# Fitting a nanobody to a RelE/StbE toxin

How can one binder satisfy hydrophobic side chains, charges of both signs and the backbone of a strand, all within one patch? That is the problem at this site on the RelE/StbE family addiction module toxin from the Parcubacteria group. All structures here are modelled, and every effect on binding is a computed judgment of the predicted interface, not a measurement.

Target sequence: MRYLITEEGLKTFKLLPKSIQKRILNKLDFIFENDNPLNFAKKLNYFEYGEYRMRIGDYRASFDVKKNVAYFLKFGHRKDIYK

Starting nanobody: QWQLVESGGGLVQAGGSLRLSCTASGFDFDYVAMGWYRQTAGNEREWVAAILINDRTRYADSVKGRFTISRDNAKNTVYLQMNSLKPEDTAVYYCAASRFYDSRFEGFPDYWGQGTPVTVSS

Structure prediction before any mutation:
Amino acid sequence: MRYLITEEGLKTFKLLPKSIQKRILNKLDFIFENDNPLNFAKKLNYFEYGEYRMRIGDYRASFDVKKNVAYFLKFGHRKDIYK
Amino acid sequence: QWQLVESGGGLVQAGGSLRLSCTASGFDFDYVAMGWYRQTAGNEREWVAAILINDRTRYADSVKGRFTISRDNAKNTVYLQMNSLKPEDTAVYYCAASRFYDSRFEGFPDYWGQGTPVTVSS
């Protein structure tokens, strides 16, 4: 499974500190090079933020899955991501 | 408003080298994955190489070890250094970019240059 960061996802991704952006990309690359990346995700009950959520340290990323591709929609600190 | 302009194509003997350049405008270049495709007559475009926003590079198996992709964000330019060229590398080479950040640059690119022809003689 590969991942994309959508135009919407990039809006919030770009707000993060550069060091956090690098850490997130390195972690996502590691996760999505594994056979079952969804083992690192929780399924969400509130679909307005996407189907799944991943934890990267104190940060969260939400995404949808379509045709075996993860579409990242939003990034943020755990306390702020859904505001 | 998007523009991709390739240069550096030409005629070269087998075993030789060429360096292609692609200058982009109308993008936030720091957050765009860039790549190269090539096309021979009567065939679909095939992926050659990609460079991602974390500077990871990917190559088609047919060019690994011979081609090197790089970028200069200050110049909004992507390069393809092609070494040890073979007659089968003869194609029109296209610079491409995706609207989305694709971690493997495997989706269909949204933006294309006009292409630069490369001919490798035996």

Numbering is sequential along each chain, not by an antibody scheme. Target residues are marked as such, and all others belong to the nanobody, whose binding loops are CDR1, CDR2 and CDR3. Each mutant is compared with its parent, the best design so far.

## Around the three binding loops

Problem: In CDR1, Y31 lies against target L10, F13, K14 and Q21, hydrogen bonding to the glutamine. What does the larger ring of Y31W do?

Solution: The mutant ranks worse and is set aside. Its placement is too uncertain to read contacts from, though tryptophan may be too bulky here.

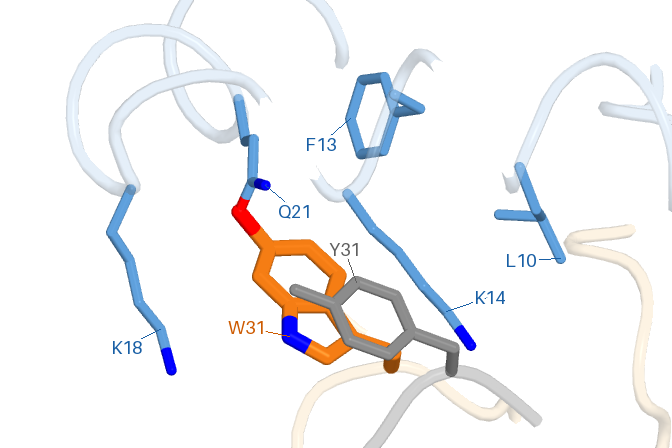
Y31W with target L10, F13, K14, K18 and Q21, showing the old side chain in gray, the new in orange and the target in blue. The close-ups each come from a single predicted structure, whose polar contacts are dashed; the description keeps to bonds found in a majority of the models.

Problem: L52 in CDR2 has no consistent contact with the target. Does L52F matter?

Solution: It is predicted to stabilize the complex greatly, and this mutant becomes the parent. F52 also lacks a consistent contact, and R56 loses a salt bridge to target E33, so the contacts do not explain the gain. The ring might support the loops' shape.

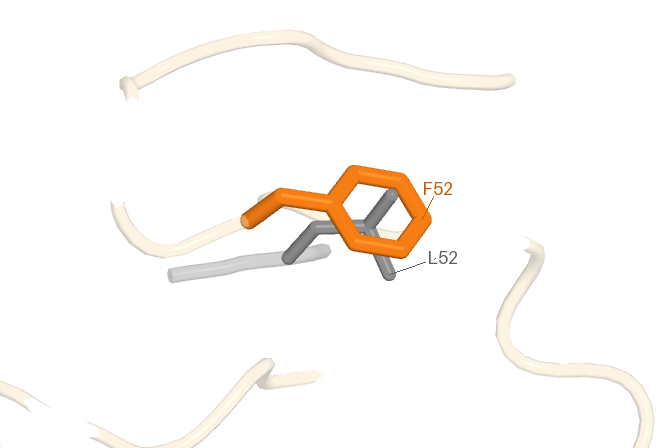
L52F, with no target residue near enough to draw.

Problem: E106 in CDR3 rests against target R2. How does E106D, shorter but equally charged, compare?

Solution: It ranks worse, so glutamate stays. D106 only grazes target R2, and F100 loses contact with target L4. Reach probably matters alongside charge.

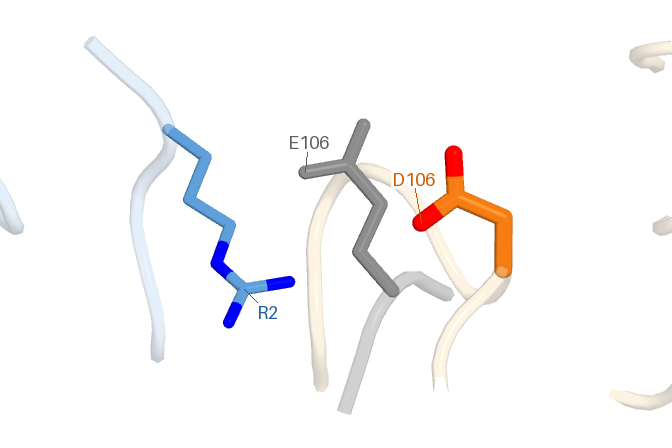
E106D beside target R2.

Problem: S103 in CDR3 sits against target Y3, hydrogen bonding to its backbone through both side chain and main chain. What follows from S103F?

Solution: Strong destabilization is predicted. F103 meets target E33 instead, and Y101 loses its backbone bond to target I5. The rigid ring probably pushes the loop out of line with the strand.

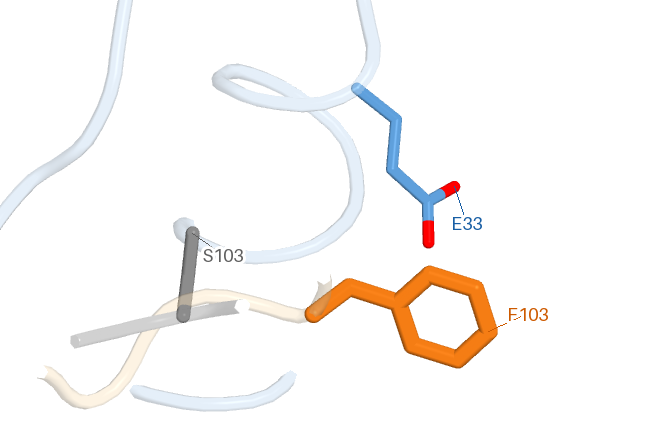
S103F near target E33, with the parent overlaid on the new pose.

Problem: D30 in CDR1 forms a salt bridge with target K18. How does D30W fare?

Solution: It ranks worse than the parent. W30 leans on target K18 and Y101 gains contact with target L25, but this packing apparently cannot replace the charge pair.

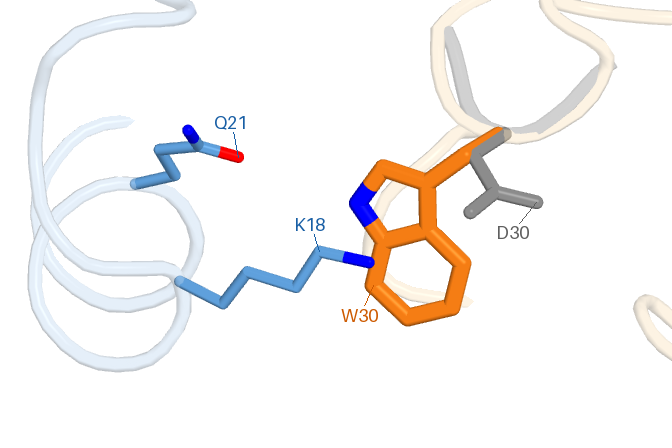
D30W with target K18 and Q21.

## The helical face and the strand edge

Problem: In this parent, Y31 touches target F13, K14 and Q21 and hydrogen bonds to target K18 and Q21. What does Y31L change?

Solution: The rank is about the same, and the parent stays. L31 still covers target F13 and K14, but the hydrogen bonds disappear, as does the D28 salt bridge to target K14. New contact between Y101 and target L25 may compensate.

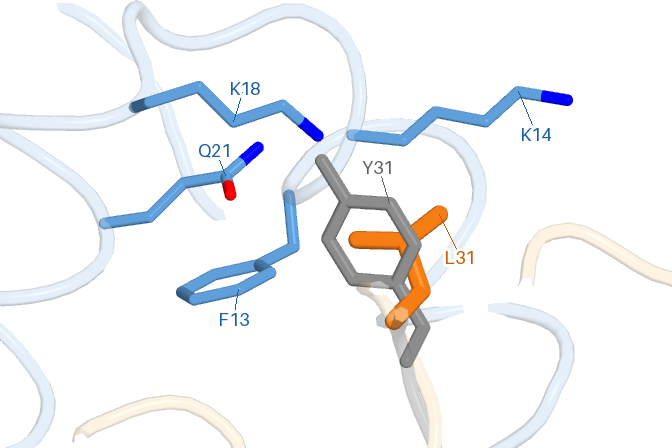
Y31L with target F13, K14, K18 and Q21.

Problem: S103 bonds to the backbone of target Y3. What happens when S103N swaps its hydroxyl for an amide?

Solution: The mutation is predicted to destabilize the complex. N103 preserves the bonds to target Y3, but neighbouring D102 no longer packs against target R2. The short amide may nudge that neighbour aside.

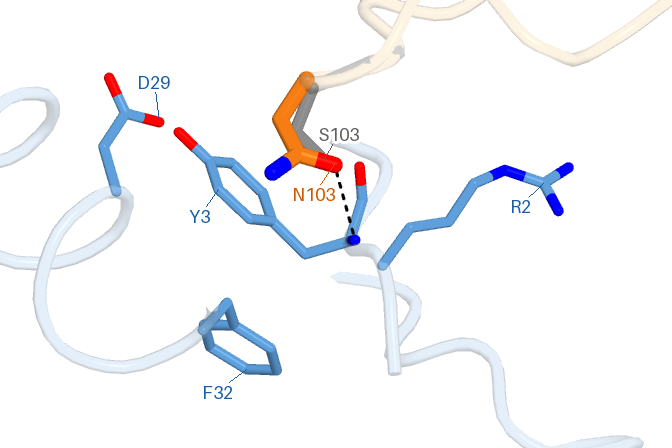
S103N with target R2, Y3, D29 and F32.

Problem: N54 in CDR2 touches target L25 and hydrogen bonds to target N26 and D29. How does hydrophobic N54I rank?

Solution: It ranks far worse. I54 contacts target K22 and L25 without the hydrogen bonds, and R56 stops packing against target D29. Added hydrophobic contacts nearby seem a poor exchange for these polar links.

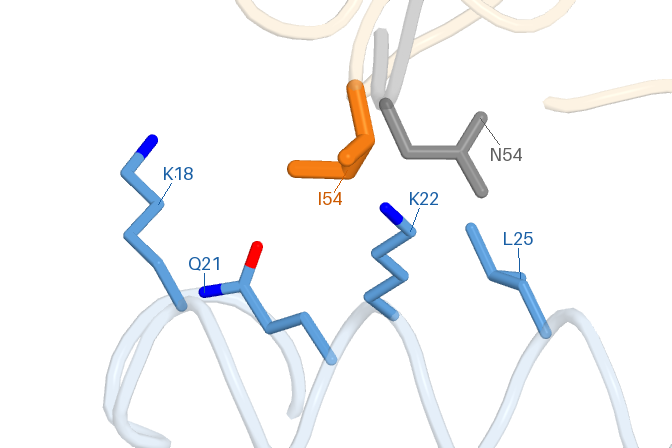
N54I with target K18, Q21, K22 and L25, the parent overlaid on the new pose.

Problem: S103 lies along target Y3 and bonds to its backbone. What is expected of S103Q, with its longer amide?

Solution: Predicted stability hardly changes, and serine is retained. Q103 keeps the bonds to target Y3 and also touches target R2. Its flexibility may allow a fit that asparagine and phenylalanine miss, so size alone is no guide.

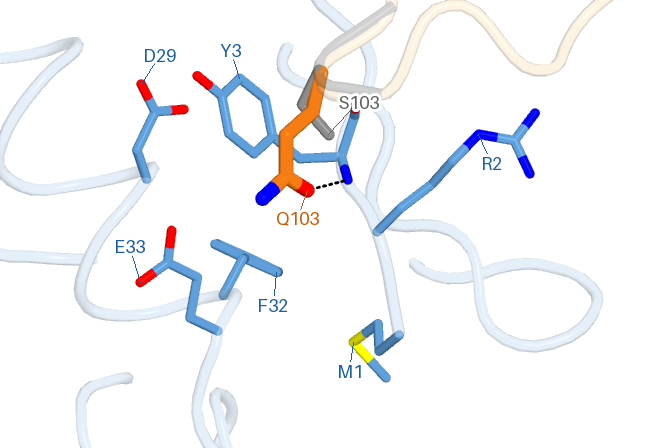
S103Q with target M1, R2, Y3, D29, F32 and E33.

Problem: E106 sets an acid against target R2. What does the branched hydrocarbon of E106I do?

Solution: The complex is predicted to be much less stable. I106 scarcely reaches target R2, D102 loses its salt bridge to that arginine, and Y101 shifts its backbone bond from target I5 to target Y3. Glutamate may help keep CDR3 aligned.

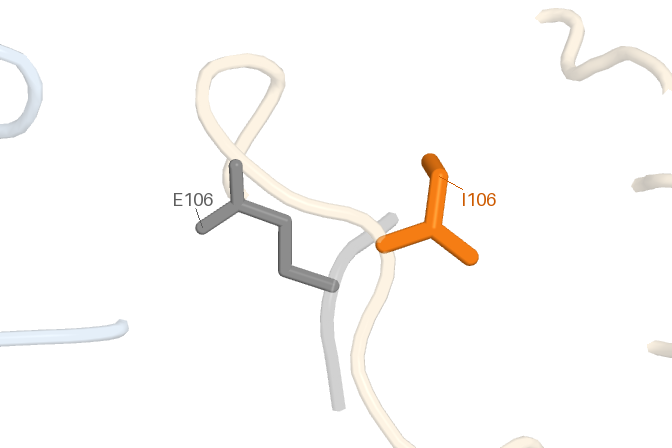
E106I, with the parent overlaid on the new pose and no target residue near enough to draw.

Problem: N54 bonds to target N26 and D29 beside target L25. How does N54Y, large but able to hydrogen bond, compare?

Solution: This mutant ranks far worse. Y54 bonds to target Q21 instead and lies against target Q21, K22 and L25. As with isoleucine, R56 loses its packing with target D29, suggesting that asparagine's particular partners matter.

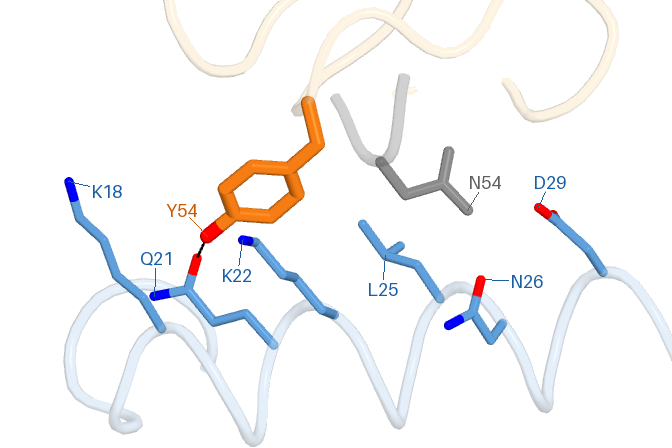
N54Y with target K18, Q21, K22, L25, N26 and D29.

## CDR3 and the surrounding charges

Problem: F100 in CDR3 lays its ring against target L4 and E7. What comes of shrinking it with F100S?

Solution: The mutant ranks better and becomes the parent, carrying L52F/F100S. S100 touches only target L4, which D102 no longer contacts. These losses do not explain the gain, though a small polar residue may let the loop settle more easily.

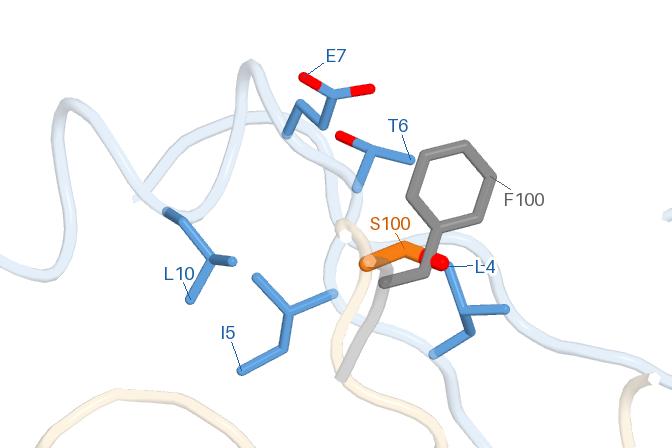
F100S with target L4, I5, T6, E7 and L10.

Problem: D102 in CDR3 forms a salt bridge with target R2. What is the effect of D102S?

Solution: It is predicted to destabilize the complex greatly. S102 touches target R2 and Y3 without a charge pair, and the main-chain bonds of Y101 to target I5 and S103 to target Y3 are lost. Although other polar contacts form, the salt bridge appears to anchor the strand pairing.

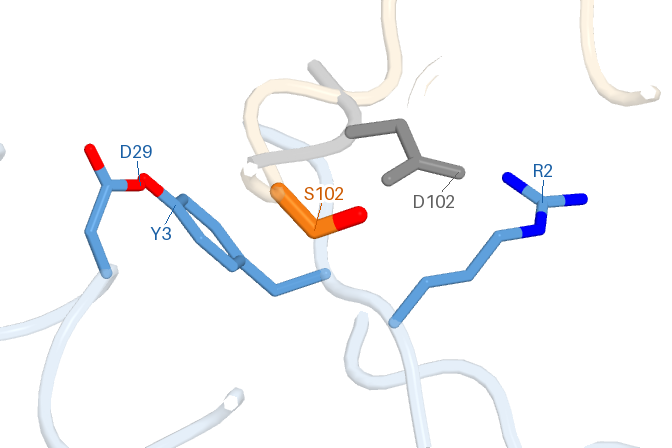
D102S with target R2, Y3 and D29, the parent overlaid on the new pose.

Problem: R104 in CDR3 lies against target R2, a like charge. How does neutral R104L fare?

Solution: It ranks far worse, and no reliable binding arrangement emerges, leaving the cause unclear. Arginines can stack their flat ends, which leucine cannot imitate, but that is only a possibility.

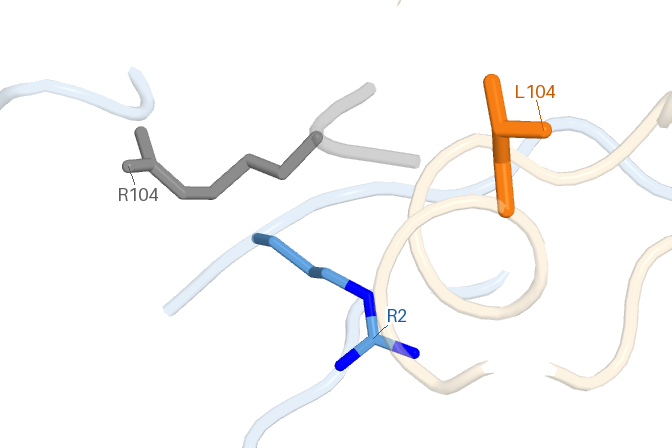
R104L near target R2, with the mutant overlaid on the parent's pose.

Problem: D28 in CDR1 pairs its charge with target K14. What happens with uncharged, polar D28Q?

Solution: A large loss of stability is predicted. Q28 finds no lasting partner, while Y31 loses contact with target F13 and its bond to target Q21. Since Y31L loses the same salt bridge without penalty, wider disturbance of CDR1 may be responsible.

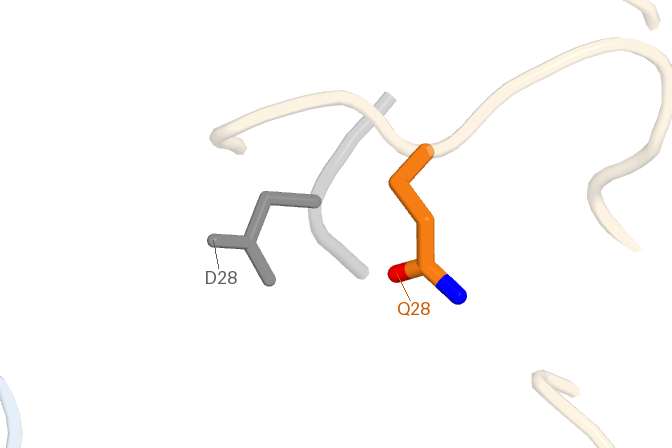
D28Q, with the parent overlaid on the new pose and no target residue near enough to draw.

Problem: R99 in CDR3 touches target E7 and forms a salt bridge with it. What difference does R99K make?

Solution: The two rank about level, so the parent stays. K99 keeps the contact without the bridge, suggesting that a nearby positive side chain is enough.

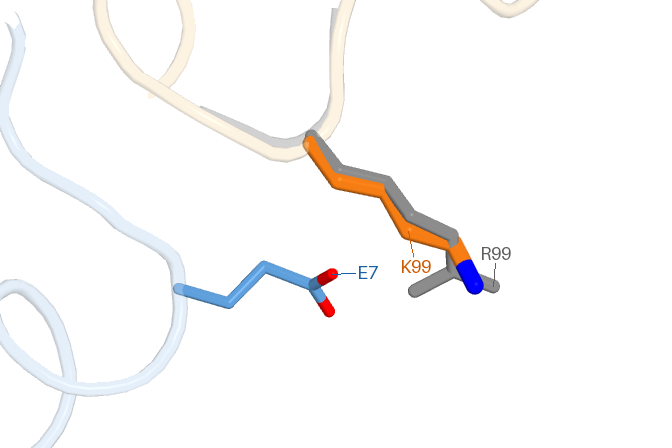
R99K beside target E7.

Problem: R56 in CDR2 meets target D29 in a salt bridge. Where does R56F rank?

Solution: It ranks far worse than the parent. F56 has no persistent target contact, probably because a nonpolar ring offers little to a carboxylate.

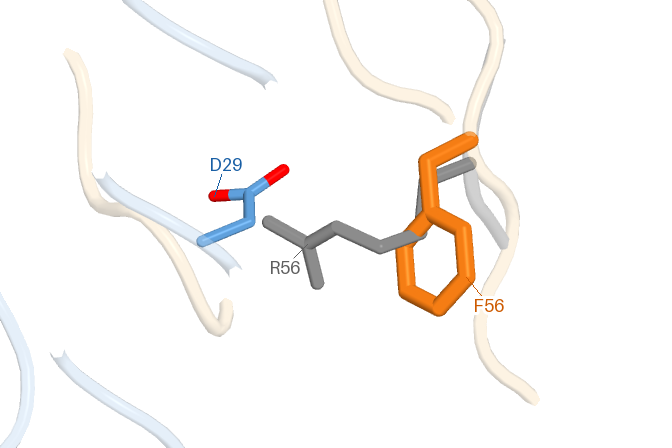
R56F near target D29.

Problem: In the current parent, E106 both touches target R2 and forms a salt bridge with it. What does aromatic E106Y do?

Solution: The mutation is predicted to destabilize the complex strongly. Y106 still rests on target R2, but the bridge is gone. Together with aspartate and isoleucine, this suggests a need for both length and negative charge.

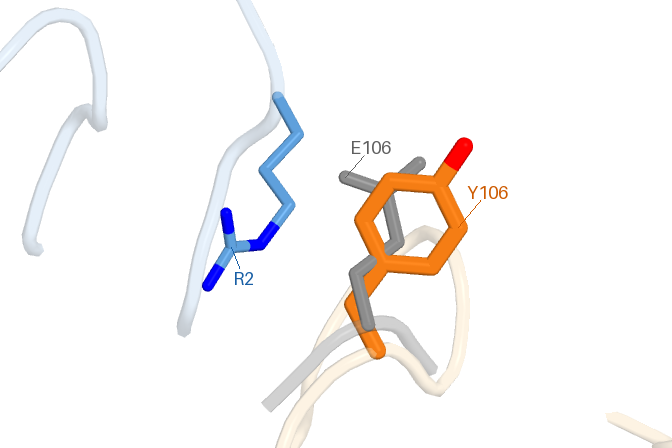
E106Y beside target R2.

Problem: Y101 in CDR3 nestles among target Y3, I5, L10 and L25, pairing backbones with target I5. What follows when Y101F removes its hydroxyl?

Solution: The mutant ranks far worse. F101 touches only target I5 and L10, the backbone bond is lost, and R99 stops packing against target E7. The hydroxyl has no identified bonding partner on the target, but it may help orient the ring.

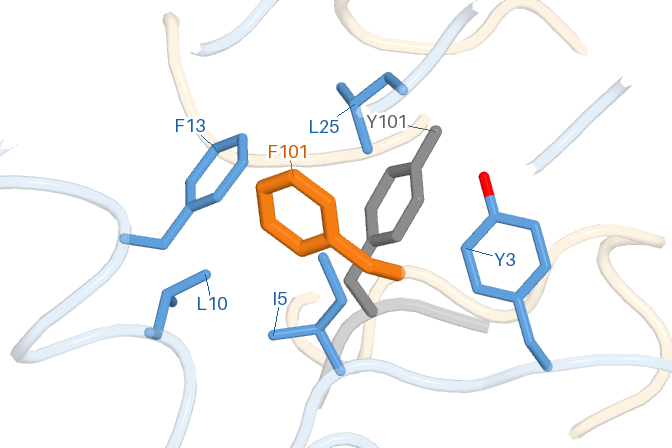
Y101F with target Y3, I5, L10, F13 and L25.

## The whole interface

The best design carries L52F/F100S. It ranks far better than the starting nanobody, and its interface is predicted with confidence.

Final sequence: QWQLVESGGGLVQAGGSLRLSCTASGFDFDYVAMGWYRQTAGNEREWVAAIFINDRTRYADSVKGRFTISRDNAKNTVYLQMNSLKPEDTAVYYCAASRSYDSRFEGFPDYWGQGTPVTVSS

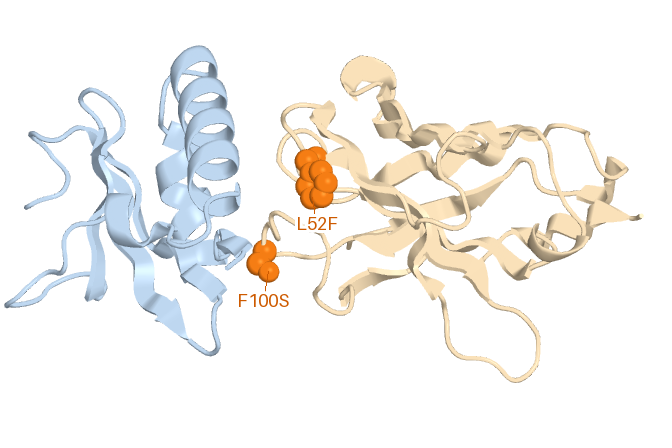
The final complex, with the target pale blue, the nanobody pale orange and the L52F/F100S side chains as orange spheres.

The predictions favor a CDR3 that pairs with the target's strand, through Y101 at target I5 and S103 at target Y3. They prefer tyrosine at 101, with acidic D102, long acidic E106 and R104 gathered around target R2. Serine beats phenylalanine at 100, while glutamine is tolerated at 103 and lysine at 99.

On the helical face, they favor the small amide N54 and positive R56 at target D29, and acidic D28 and D30 near target K14 and K18. Position 31 accepts tyrosine or leucine against target F13 and K14. Phenylalanine is preferred at 52 despite lacking a steady contact.

The changes predicted to be worth avoiding are neutralizing the favored charges, shortening E106, removing the Y101 hydroxyl, and placing tryptophan at 31, isoleucine or tyrosine at 54, or phenylalanine or asparagine at 103.